# Fitting a nanobody to an acidic, helical surface

A surface that mixes charged and greasy side chains poses an awkward chemical problem. A binder has to cover the hydrophobic patches without stripping water from nearby charges and leaving them unpartnered. Our target, an AraC/XylS-type helix-turn-helix domain-containing protein from Flavobacteriaceae, offers just such a surface, mostly helical and rich in acidic residues. Every structure and binding effect here is inferred by computation, not observed in an experiment.

Target sequence: MFPSSEVTTNNIDEIFLDKATKIIVNNISDVDFKQEDLLKEMGIGRSQLYRKINSLTGNNPSYFIRTIRLRYASDLLVQNKYSIKEVTHLSGFNSTAYFSKTFRELFNVTPSEYIEQHKKETE

Starting nanobody: QVQLVESGGGLVQAGGSLKVSCAASGRTFSNYSMAWFRQAPGKEREFVSGINWLGRTLYADSVKGRFTISRDNTKNTVSLQMDSLKPEDTAVYYCAAGRPYGVGVSDPNDMAYWGQGTQVTVSS

A model of the two together, with the target as the first chain:
């Protein structure tokens, strides 16, 4: 196992993940944005992207992109300005059914339940 | 939209321990990366420790092995346990939250929200 220098390595990994996340967010509503577009903007090869994202997040790049979309959607949902259908499209999903299913997988509640939970938190 | 309030600062003898905490108010705390920065008089604000929304931690070299960051998404808090304190640790400690969806914690220019700070003073 690595000594205390693992934290320095994590700083480099932080820069990598932050760049990847910024690119994804800049393209968040584009339903056709995929890992191929991410690797182009990162300037790296497919295997390097996969290894870095997987080692740092435990997920493949497509799942990571989807996770960012879902978290972006969660922030839109609690604003109480958009319907679930609008949030679906604003966060880069083209199917509300698929959005709701994957949202539930990540957050353990439906989008509607998520909205209700966060109304109570704003008191 | 996010308000951050630090607590737990104070005066402590060198070699002692202190825990500072940050309570976050606002929506979707679990989506935010959180960090502690500190600023001593006459110095620039410097990174101390962070924990991103993926749960990964990062520490400045000067505090590795002595400080431990943790978060509790149920209580919307982030804490910094500071052990083996040195006079050089004397500073105002600031809690900060990143931009939504950002994972970077170490650059103060990437922080979107800041607390008012809590003073930590370590005497010899």
């Amino acid at each position: 196992m690595f000594p205390s220098s693992e934290v320095t390595t994590n700083n480099i990994d932080e820069i990598f993940l932050d760049k990847a996340t910024k690119i994804i967010v800049n393209n968040i509503s584009d339903v056709d944005f995929k890992q191929e577009d991410l690797l182009k903007e990162m300037g790296i090869g497919r295997s390097q992207l996969y290894r870095k994202i997987n080692s740092l997040t435990g997920n493949n790049p497509s799942y990571f992109i989807r996770t960012i979309r879902l978290r972006y959607a969660s922030d839109l949902l609690v604003q109480n300005k958009y319907s679930i259908k609008e949030v679906t499209h604003l966060s880069g999903f083209n199917s509300t059914a698929y959005f709701s299913k994957t949202f539930r997988e990540l957050f353990n509640v439906t989008p509607s339940e998520y909205i209700e939970q966060h109304k109570k938190e704003t008191e | 939209q996010v308000q951050l309030v630090e607590s737990g600062g104070g005066l402590v003898q060198a070699g002692g321990s202190l825990k500072v905490s940050c309570a976050a108010s606002g929506r979707t705390f679990s989506n935010y990366s959180m960090a502690w920065f500190r600023q001593a008089p006459g110095k620039e604000r410097e990174f101390v420790s962070g924990i991103n929304w993926l749960g990964r931690t990062l520490y400045a070299d000067s505090v590795k092995g002595r400080f431990t960051i943790s978060r509790d998404n149920t209580k919307n808090t982030v804490s910094l346990q500071m052990d083996s304190l040195k006079p050089e640790d004397t500073a105002v400690y600031y809690c900060a939250a990143g931009r939504p969806y950002g994972v970077g914690v170490s650059d103060p220019n990437d922080m979107a929200y800041w607390g008012q700070g809590t003073q930590v003073t370590v005497s010899s």

Numbering runs sequentially along each chain rather than following an antibody scheme, and mutations are always in the binder. In the starting model, the binder's CDR1 loop meets target R71, S74, D75 and V78. CDR2 lies against target L56, T57 and I68, while CDR3 spans from target N11 and E14 to Y72 and D75. Each round mutates the running best and is compared with it.

## Round 1: V103M

Does V103M help or hurt? Prediction: neither.

Binder V103, in CDR3, rests against target L17 and D18. Methionine is longer but also hydrophobic, which may explain the tie, although its placement is too uncertain to tell. The starting design stays.

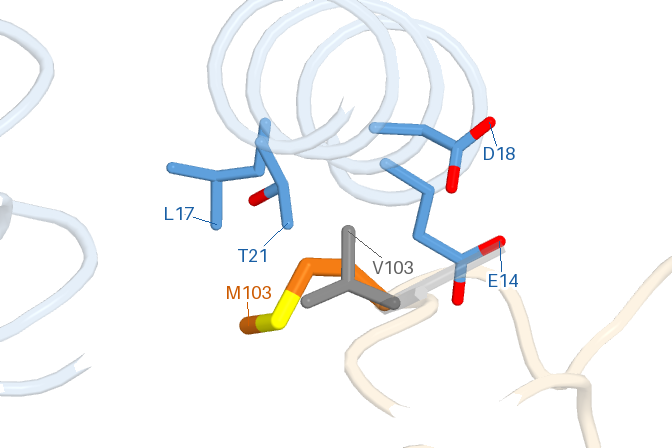
V103M near target L17, D18 and T21, with the old side chain gray, the new one orange and target residues blue. Here and below, any dashes link polar atoms that lie close in one sampled model; only those that persist from model to model count as bonds in the text.

## Round 2: S106A+D110E

Does S106A+D110E make the binder less sticky? Prediction: no, equally sticky.

In CDR3, S106 hydrogen-bonds to target N11 and E14, whereas alanine only grazes E14. Binder D110 sits near the like charge of target D18, while glutamate makes no lasting contact. Lost bonds and eased repulsion may cancel. Neither mutation is kept.

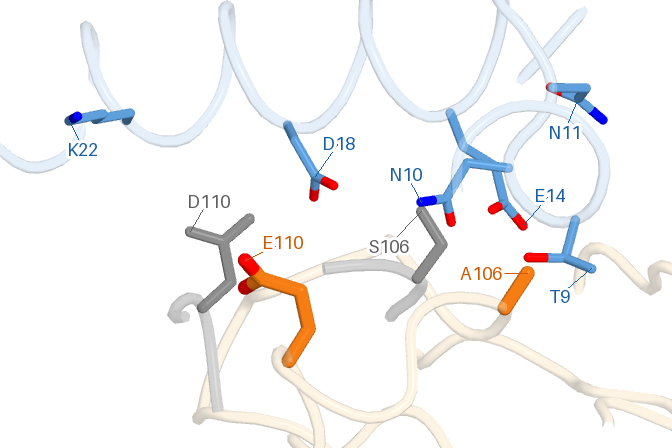
S106A+D110E with target N11, E14 and D18.

## Round 3: T28H+T57N+Y101H

What would you anticipate from T28H+T57N+Y101H? Prediction: a decline in binding.

Binder T28 (CDR1) and Y101 (CDR3) both hydrogen-bond to target D75, and Y101 also lies against target R71 and Y72. The binder's T57 (CDR2) has no regular partner. Replacing both D75 partners could be costly, but the variant has no dependable pose, and it is dropped.

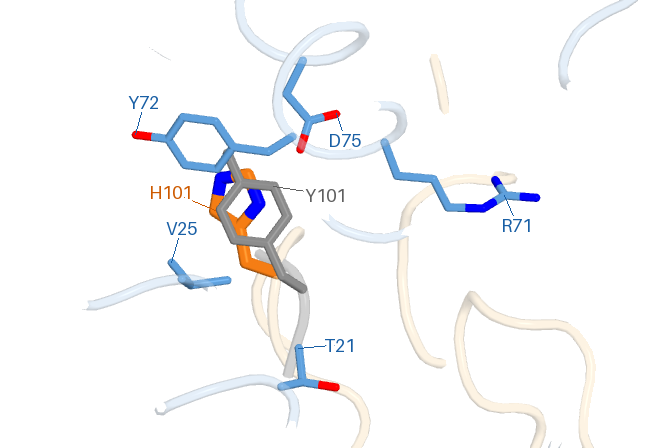
Y101H among target R71, Y72 and D75.

## Round 4: L54Y+Y59L+Y101F

Does L54Y+Y59L+Y101F help or hurt? Prediction: it hurts.

In CDR2, L54 leans on target T57, while Y59 makes no steady contact. Phenylalanine at 101 keeps the ring but lacks a hydroxyl to offer target D75. That is one suspect among three, with no clear pose to settle it. The set is discarded.

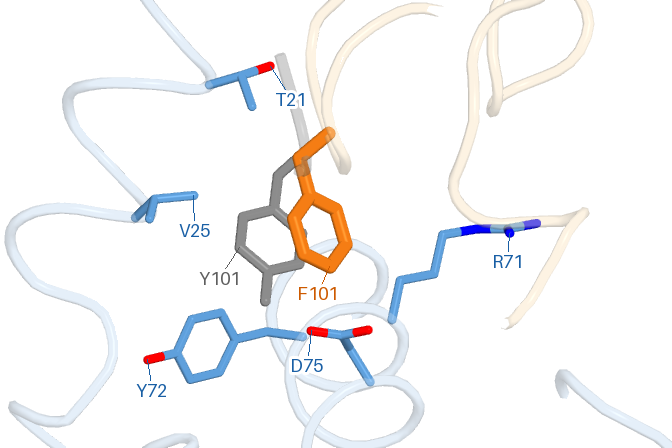
Y101F beside target R71, Y72 and D75.

## Round 5: L58I+S106A

Is the L58I+S106A variant less sticky? Prediction: yes, less sticky.

Binder L58, in CDR2, touches target N10, and isoleucine branches closer to the backbone. S106A again removes a hydroxyl, this time without D110E alongside. Either could be responsible, and the pose is unresolved. We keep neither.

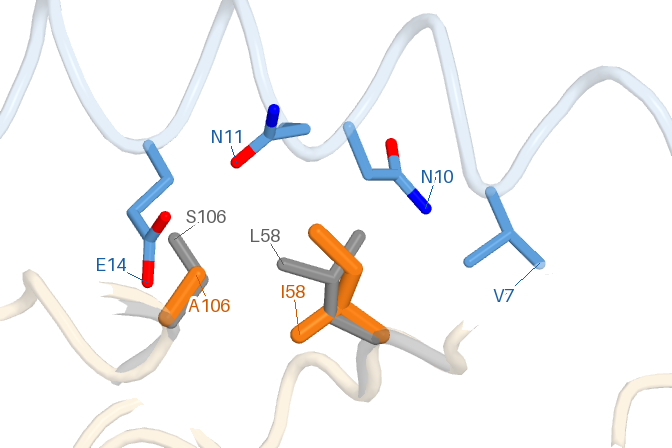
L58I+S106A, laid onto the earlier pose, near target N10, N11 and E14.

## Round 6: N31T

What should N31T do to binding? Prediction: weaken it.

Binder N31, in CDR1, hydrogen-bonds to target R71, S74 and D75, as well as to the backbone of R71. Its amide can donate and accept at once. The variant cannot be placed reliably, but shorter threonine probably fails to span that network. Asparagine stays.

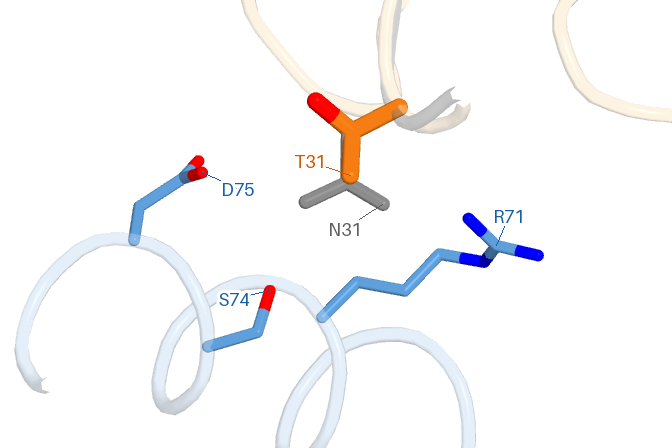
N31T, overlaid on the earlier pose, with target R71, S74 and D75.

## Round 7: V103E

Does V103E help or hurt? Prediction: it hurts.

Glutamate brings a negative charge to where valine meets hydrophobic target L17 and acidic D18. Repulsion and the cost of shedding water are likely penalties, though no trustworthy pose confirms them. The mutation is rejected.

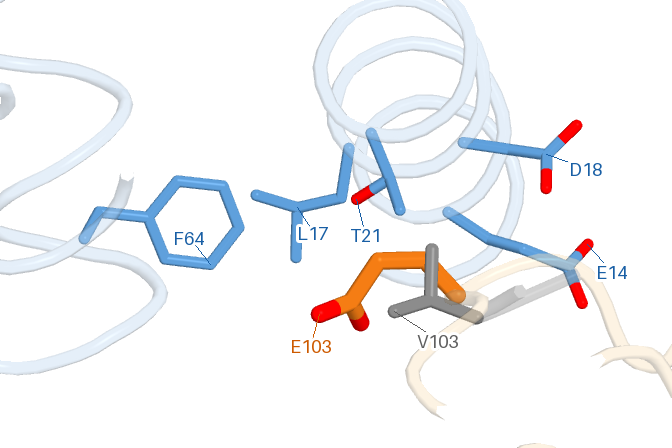
V103E, placed on the earlier pose, near target E14, L17 and D18.

## Round 8: T57Y+P100I+G104D

Does T57Y+P100I+G104D cost the binder stickiness? Prediction: yes, it is less sticky.

Binder T57 and P100 (CDR3) have no consistent target contacts, but the backbone of neighboring G104 hydrogen-bonds to target D18. Aspartate there could set acid against acid. With three changes and an uncertain pose, that remains a guess. None is retained.

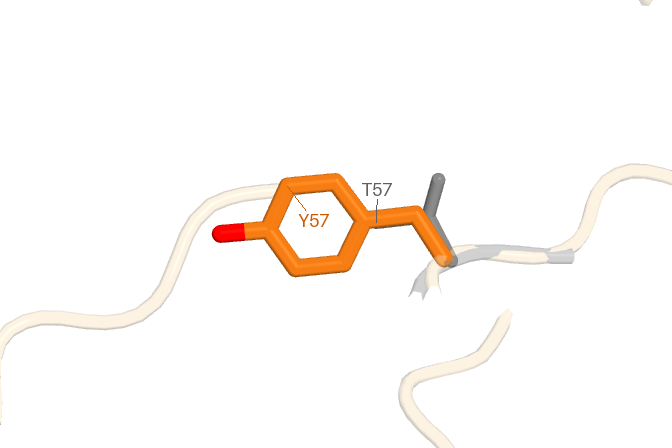
T57Y laid onto the earlier pose, with no target residue close enough to draw.

## Round 9: N31Y+W53Y+G104K

What outcome would you expect from N31Y+W53Y+G104K? Prediction: a decline.

Binder W53, in CDR2, covers target T67, I68 and R71, and tyrosine offers a smaller ring. The N31 amide goes too. Lysine at 104 might suit target D18, but any benefit is hidden in a variant that finds no convincing pose. The starting design holds.

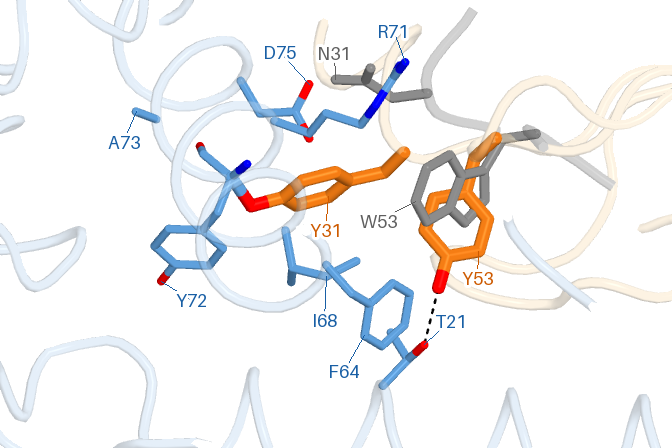
N31Y+W53Y near target I68, R71 and D75.

## Round 10: R27K+P100L

Does R27K+P100L help or hurt? Prediction: it helps.

Lysine at CDR1 position 27 rests on target V78, as arginine did. Leucine at 100 brushes target D75, where proline had no steady contact, while binder V103 loses its packing on target D18. These small differences hardly explain the gain, though removing proline may let CDR3 settle differently. The pair becomes the running best.

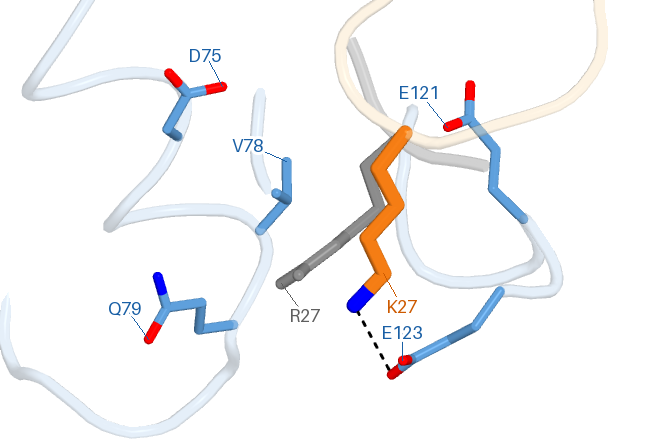
R27K near target V78 and E121.

## Round 11: Y101N+G104F

With Y101N+G104F, does the binder become less sticky? Prediction: yes, much less.

Binder Y101 now lies against target V25, R71, Y72 and D75, still hydrogen-bonding to D75. Asparagine is too small to cover all that, and phenylalanine adds bulk where G104 meets target D18. Both may contribute, but the pose is unreliable. Both are dropped.

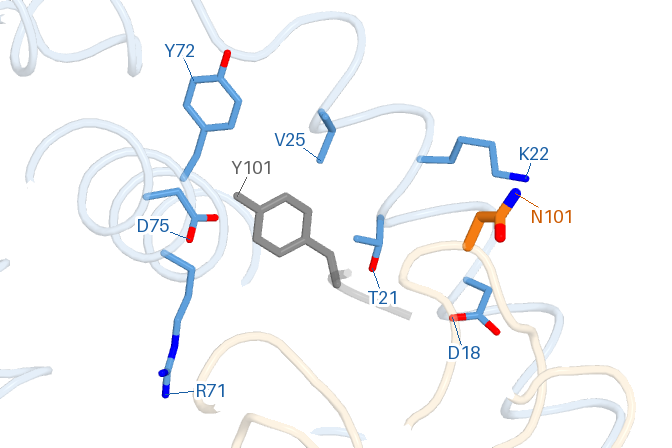
Y101N, superimposed on the earlier pose, among target V25, R71, Y72 and D75.

## Round 12: L58M+R99K+Y101N

What would you anticipate from L58M+R99K+Y101N? Prediction: a steep decline.

Methionine replaces the leucine touching target N10, and R99K keeps a positive CDR3 charge at a position near target K22. No firm pose emerges. Y101N is common to this large drop and the previous one, which implicates the missing ring without isolating it. The running best stands.

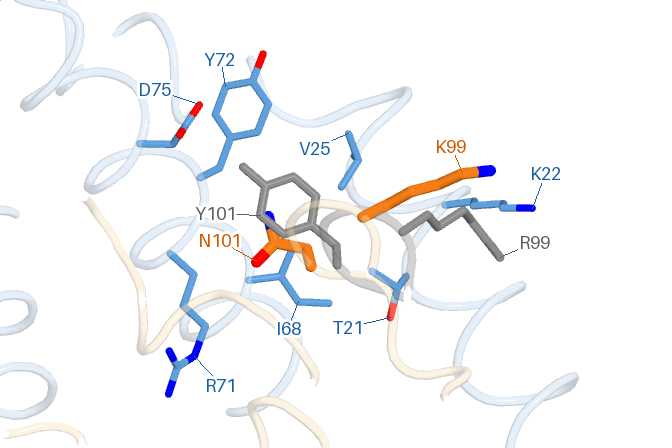
Y101N+R99K near target K22, Y72 and D75.

## Round 13: V103M

On the current running best, does V103M help or hurt? Prediction: it helps.

Valine touches target L17 and bonds through its backbone to D18, whereas methionine reaches both L17 and T21. The pose shifts: binder N31 and L100 gain backbone hydrogen bonds to target R71, and binder D110 forms a salt bridge with target K22. Binder T28 lets go of target D75, and S30 loses its backbone bond to R71.

This mutation was neutral in round 1, so its value seems to depend on K27, L100 or both. It is carried forward.

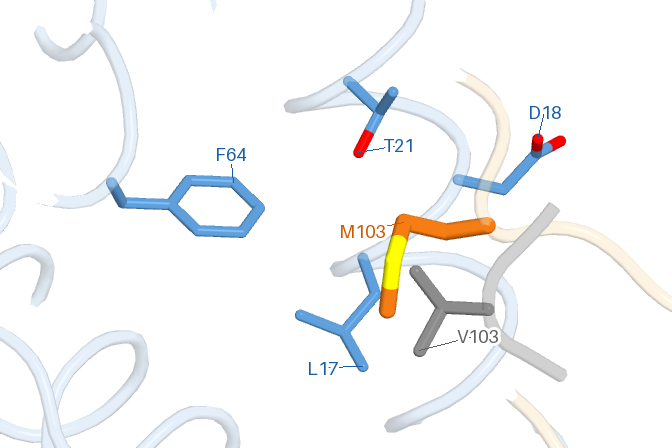
V103M with target L17, T21 and F64.

## Round 14: Y59L+L100P

Does Y59L+L100P leave the binder less sticky? Prediction: yes, far less sticky.

Binder Y59 now touches target T8, a contact leucine loses. Proline at 100 gives up the backbone bond to target R71 and only skims D75. The pose moves, restoring the T28 and S30 bonds but pulling binder Y101 off target V25 and M103 off T21. Proline's rigid ring plausibly constrains CDR3, although Y59L may share the blame. Neither is kept.

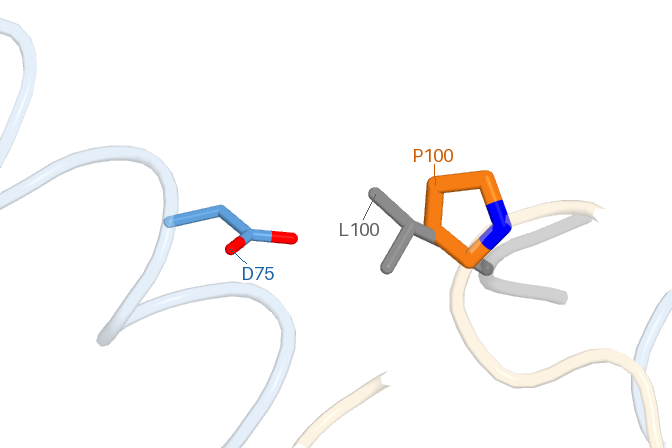
L100P beside target D75, with the old binder laid onto the new pose.

## Round 15: L54I+Y59L+G104N

What might L54I+Y59L+G104N do to binding? Prediction: improve it.

Isoleucine at 54 keeps the contact with target T57, while leucine at 59 trades target T8 for a faint touch on T9. Asparagine at 104 settles against target D18, which glycine by now only grazes; a neutral amide is a reasonable neighbor for an acid.

As the pose shifts, binder T28 regains target D75 and V78. Binder N31 loses its backbone bond to target R71, W53 leaves target T67, and L58 leaves target E14. No single mutation can claim the gain, and all three join the running best.

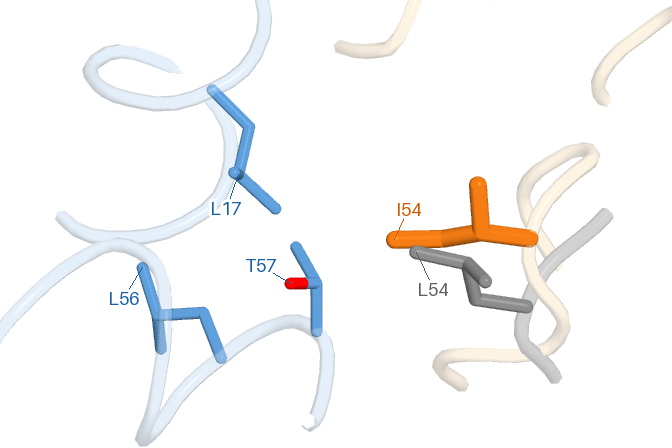
L54I near target L17, L56 and T57.

## Round 16: M103V

Does M103V help or hurt? Prediction: it hurts.

Methionine now contacts target L17, D18 and F64. Valine keeps L17, D18 and the backbone bond to D18, but swaps F64 for E14. Binder I54 picks up F64, yet S30 loses a hydrogen bond to target R71 and R99 nears the like charge of target K22. The longer hydrophobic reach appears useful in this setting, so methionine stays.

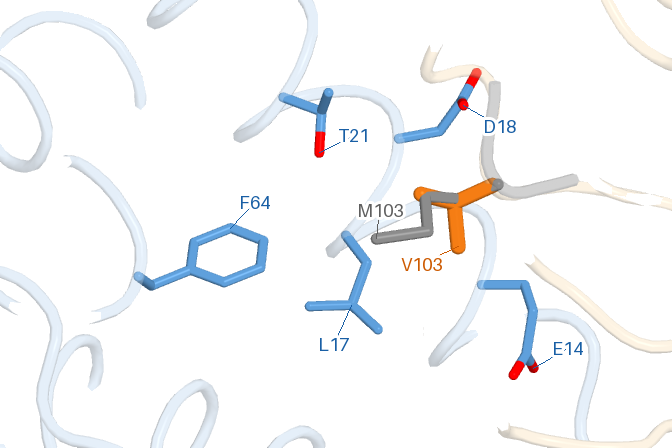
M103V among target E14, L17, D18 and F64.

## Round 17: S106L

Is the binder less sticky with S106L? Prediction: yes, less sticky.

Serine hydrogen-bonds to target N11, whereas leucine simply rests against T9 and N11. Elsewhere, binder R56 gains a bond to the backbone of target L56, L58 touches target E14, and D110 moves clear of target D18. These changes apparently do not repay swapping a hydroxyl for a greasy group in a polar spot. Serine stays.

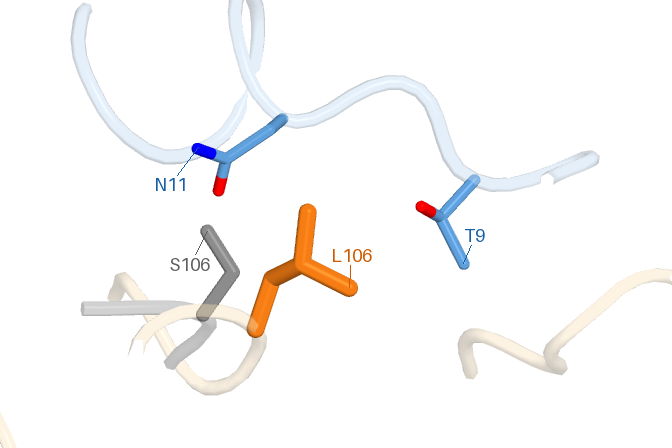
S106L beside target T9 and N11.

## The design that comes out ahead

The overall best comes from round 15 and carries R27K+L54I+Y59L+P100L+V103M+G104N. It is predicted to bind far better than the start, with a confidently modelled interface.

Final nanobody: QVQLVESGGGLVQAGGSLKVSCAASGKTFSNYSMAWFRQAPGKEREFVSGINWIGRTLLADSVKGRFTISRDNTKNTVSLQMDSLKPEDTAVYYCAAGRLYGMNVSDPNDMAYWGQGTQVTVSS

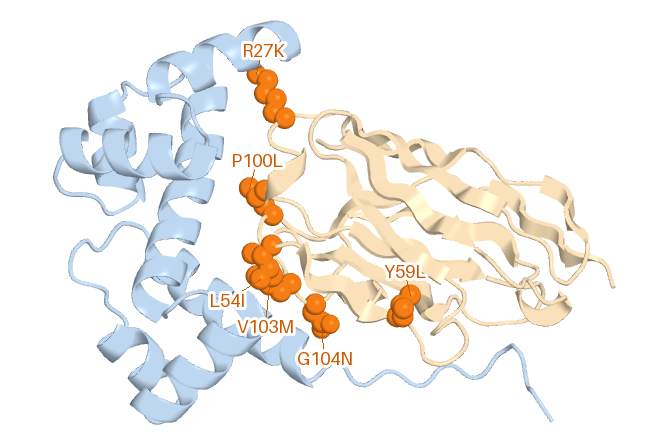
The final complex, with the target pale blue, the binder pale orange and side chains that differ from the start as orange spheres.

## What this target wants

The predictions favor hydrogen-bonding partners around target R71, S74 and D75: an amide at binder 31, small hydroxyl residues at 28 and 30, and tyrosine at 101. Every variant replacing Y101 is predicted to bind worse, though each also carries other mutations.

Hydrophobic contact surrounds that polar core. Binder W53 covers target I68 and R71, I54 meets target T57, and K27 lies along target V78. In CDR3, the predictions favor methionine at 103, reaching target L17 and F64, in a design that also has K27 and leucine rather than proline at 100.

Along the acidic stretch, the final model has binder R56 forming salt bridges with target D13 and E14, neutral N104 against D18, and S106 bonding to N11. The predictions argue against an acid at 103, leucine at 106 and threonine at 31, and more tentatively against charged or bulky residues at 104. They also favor judging each mutation in context, since the same substitution can be neutral in one design and useful in another.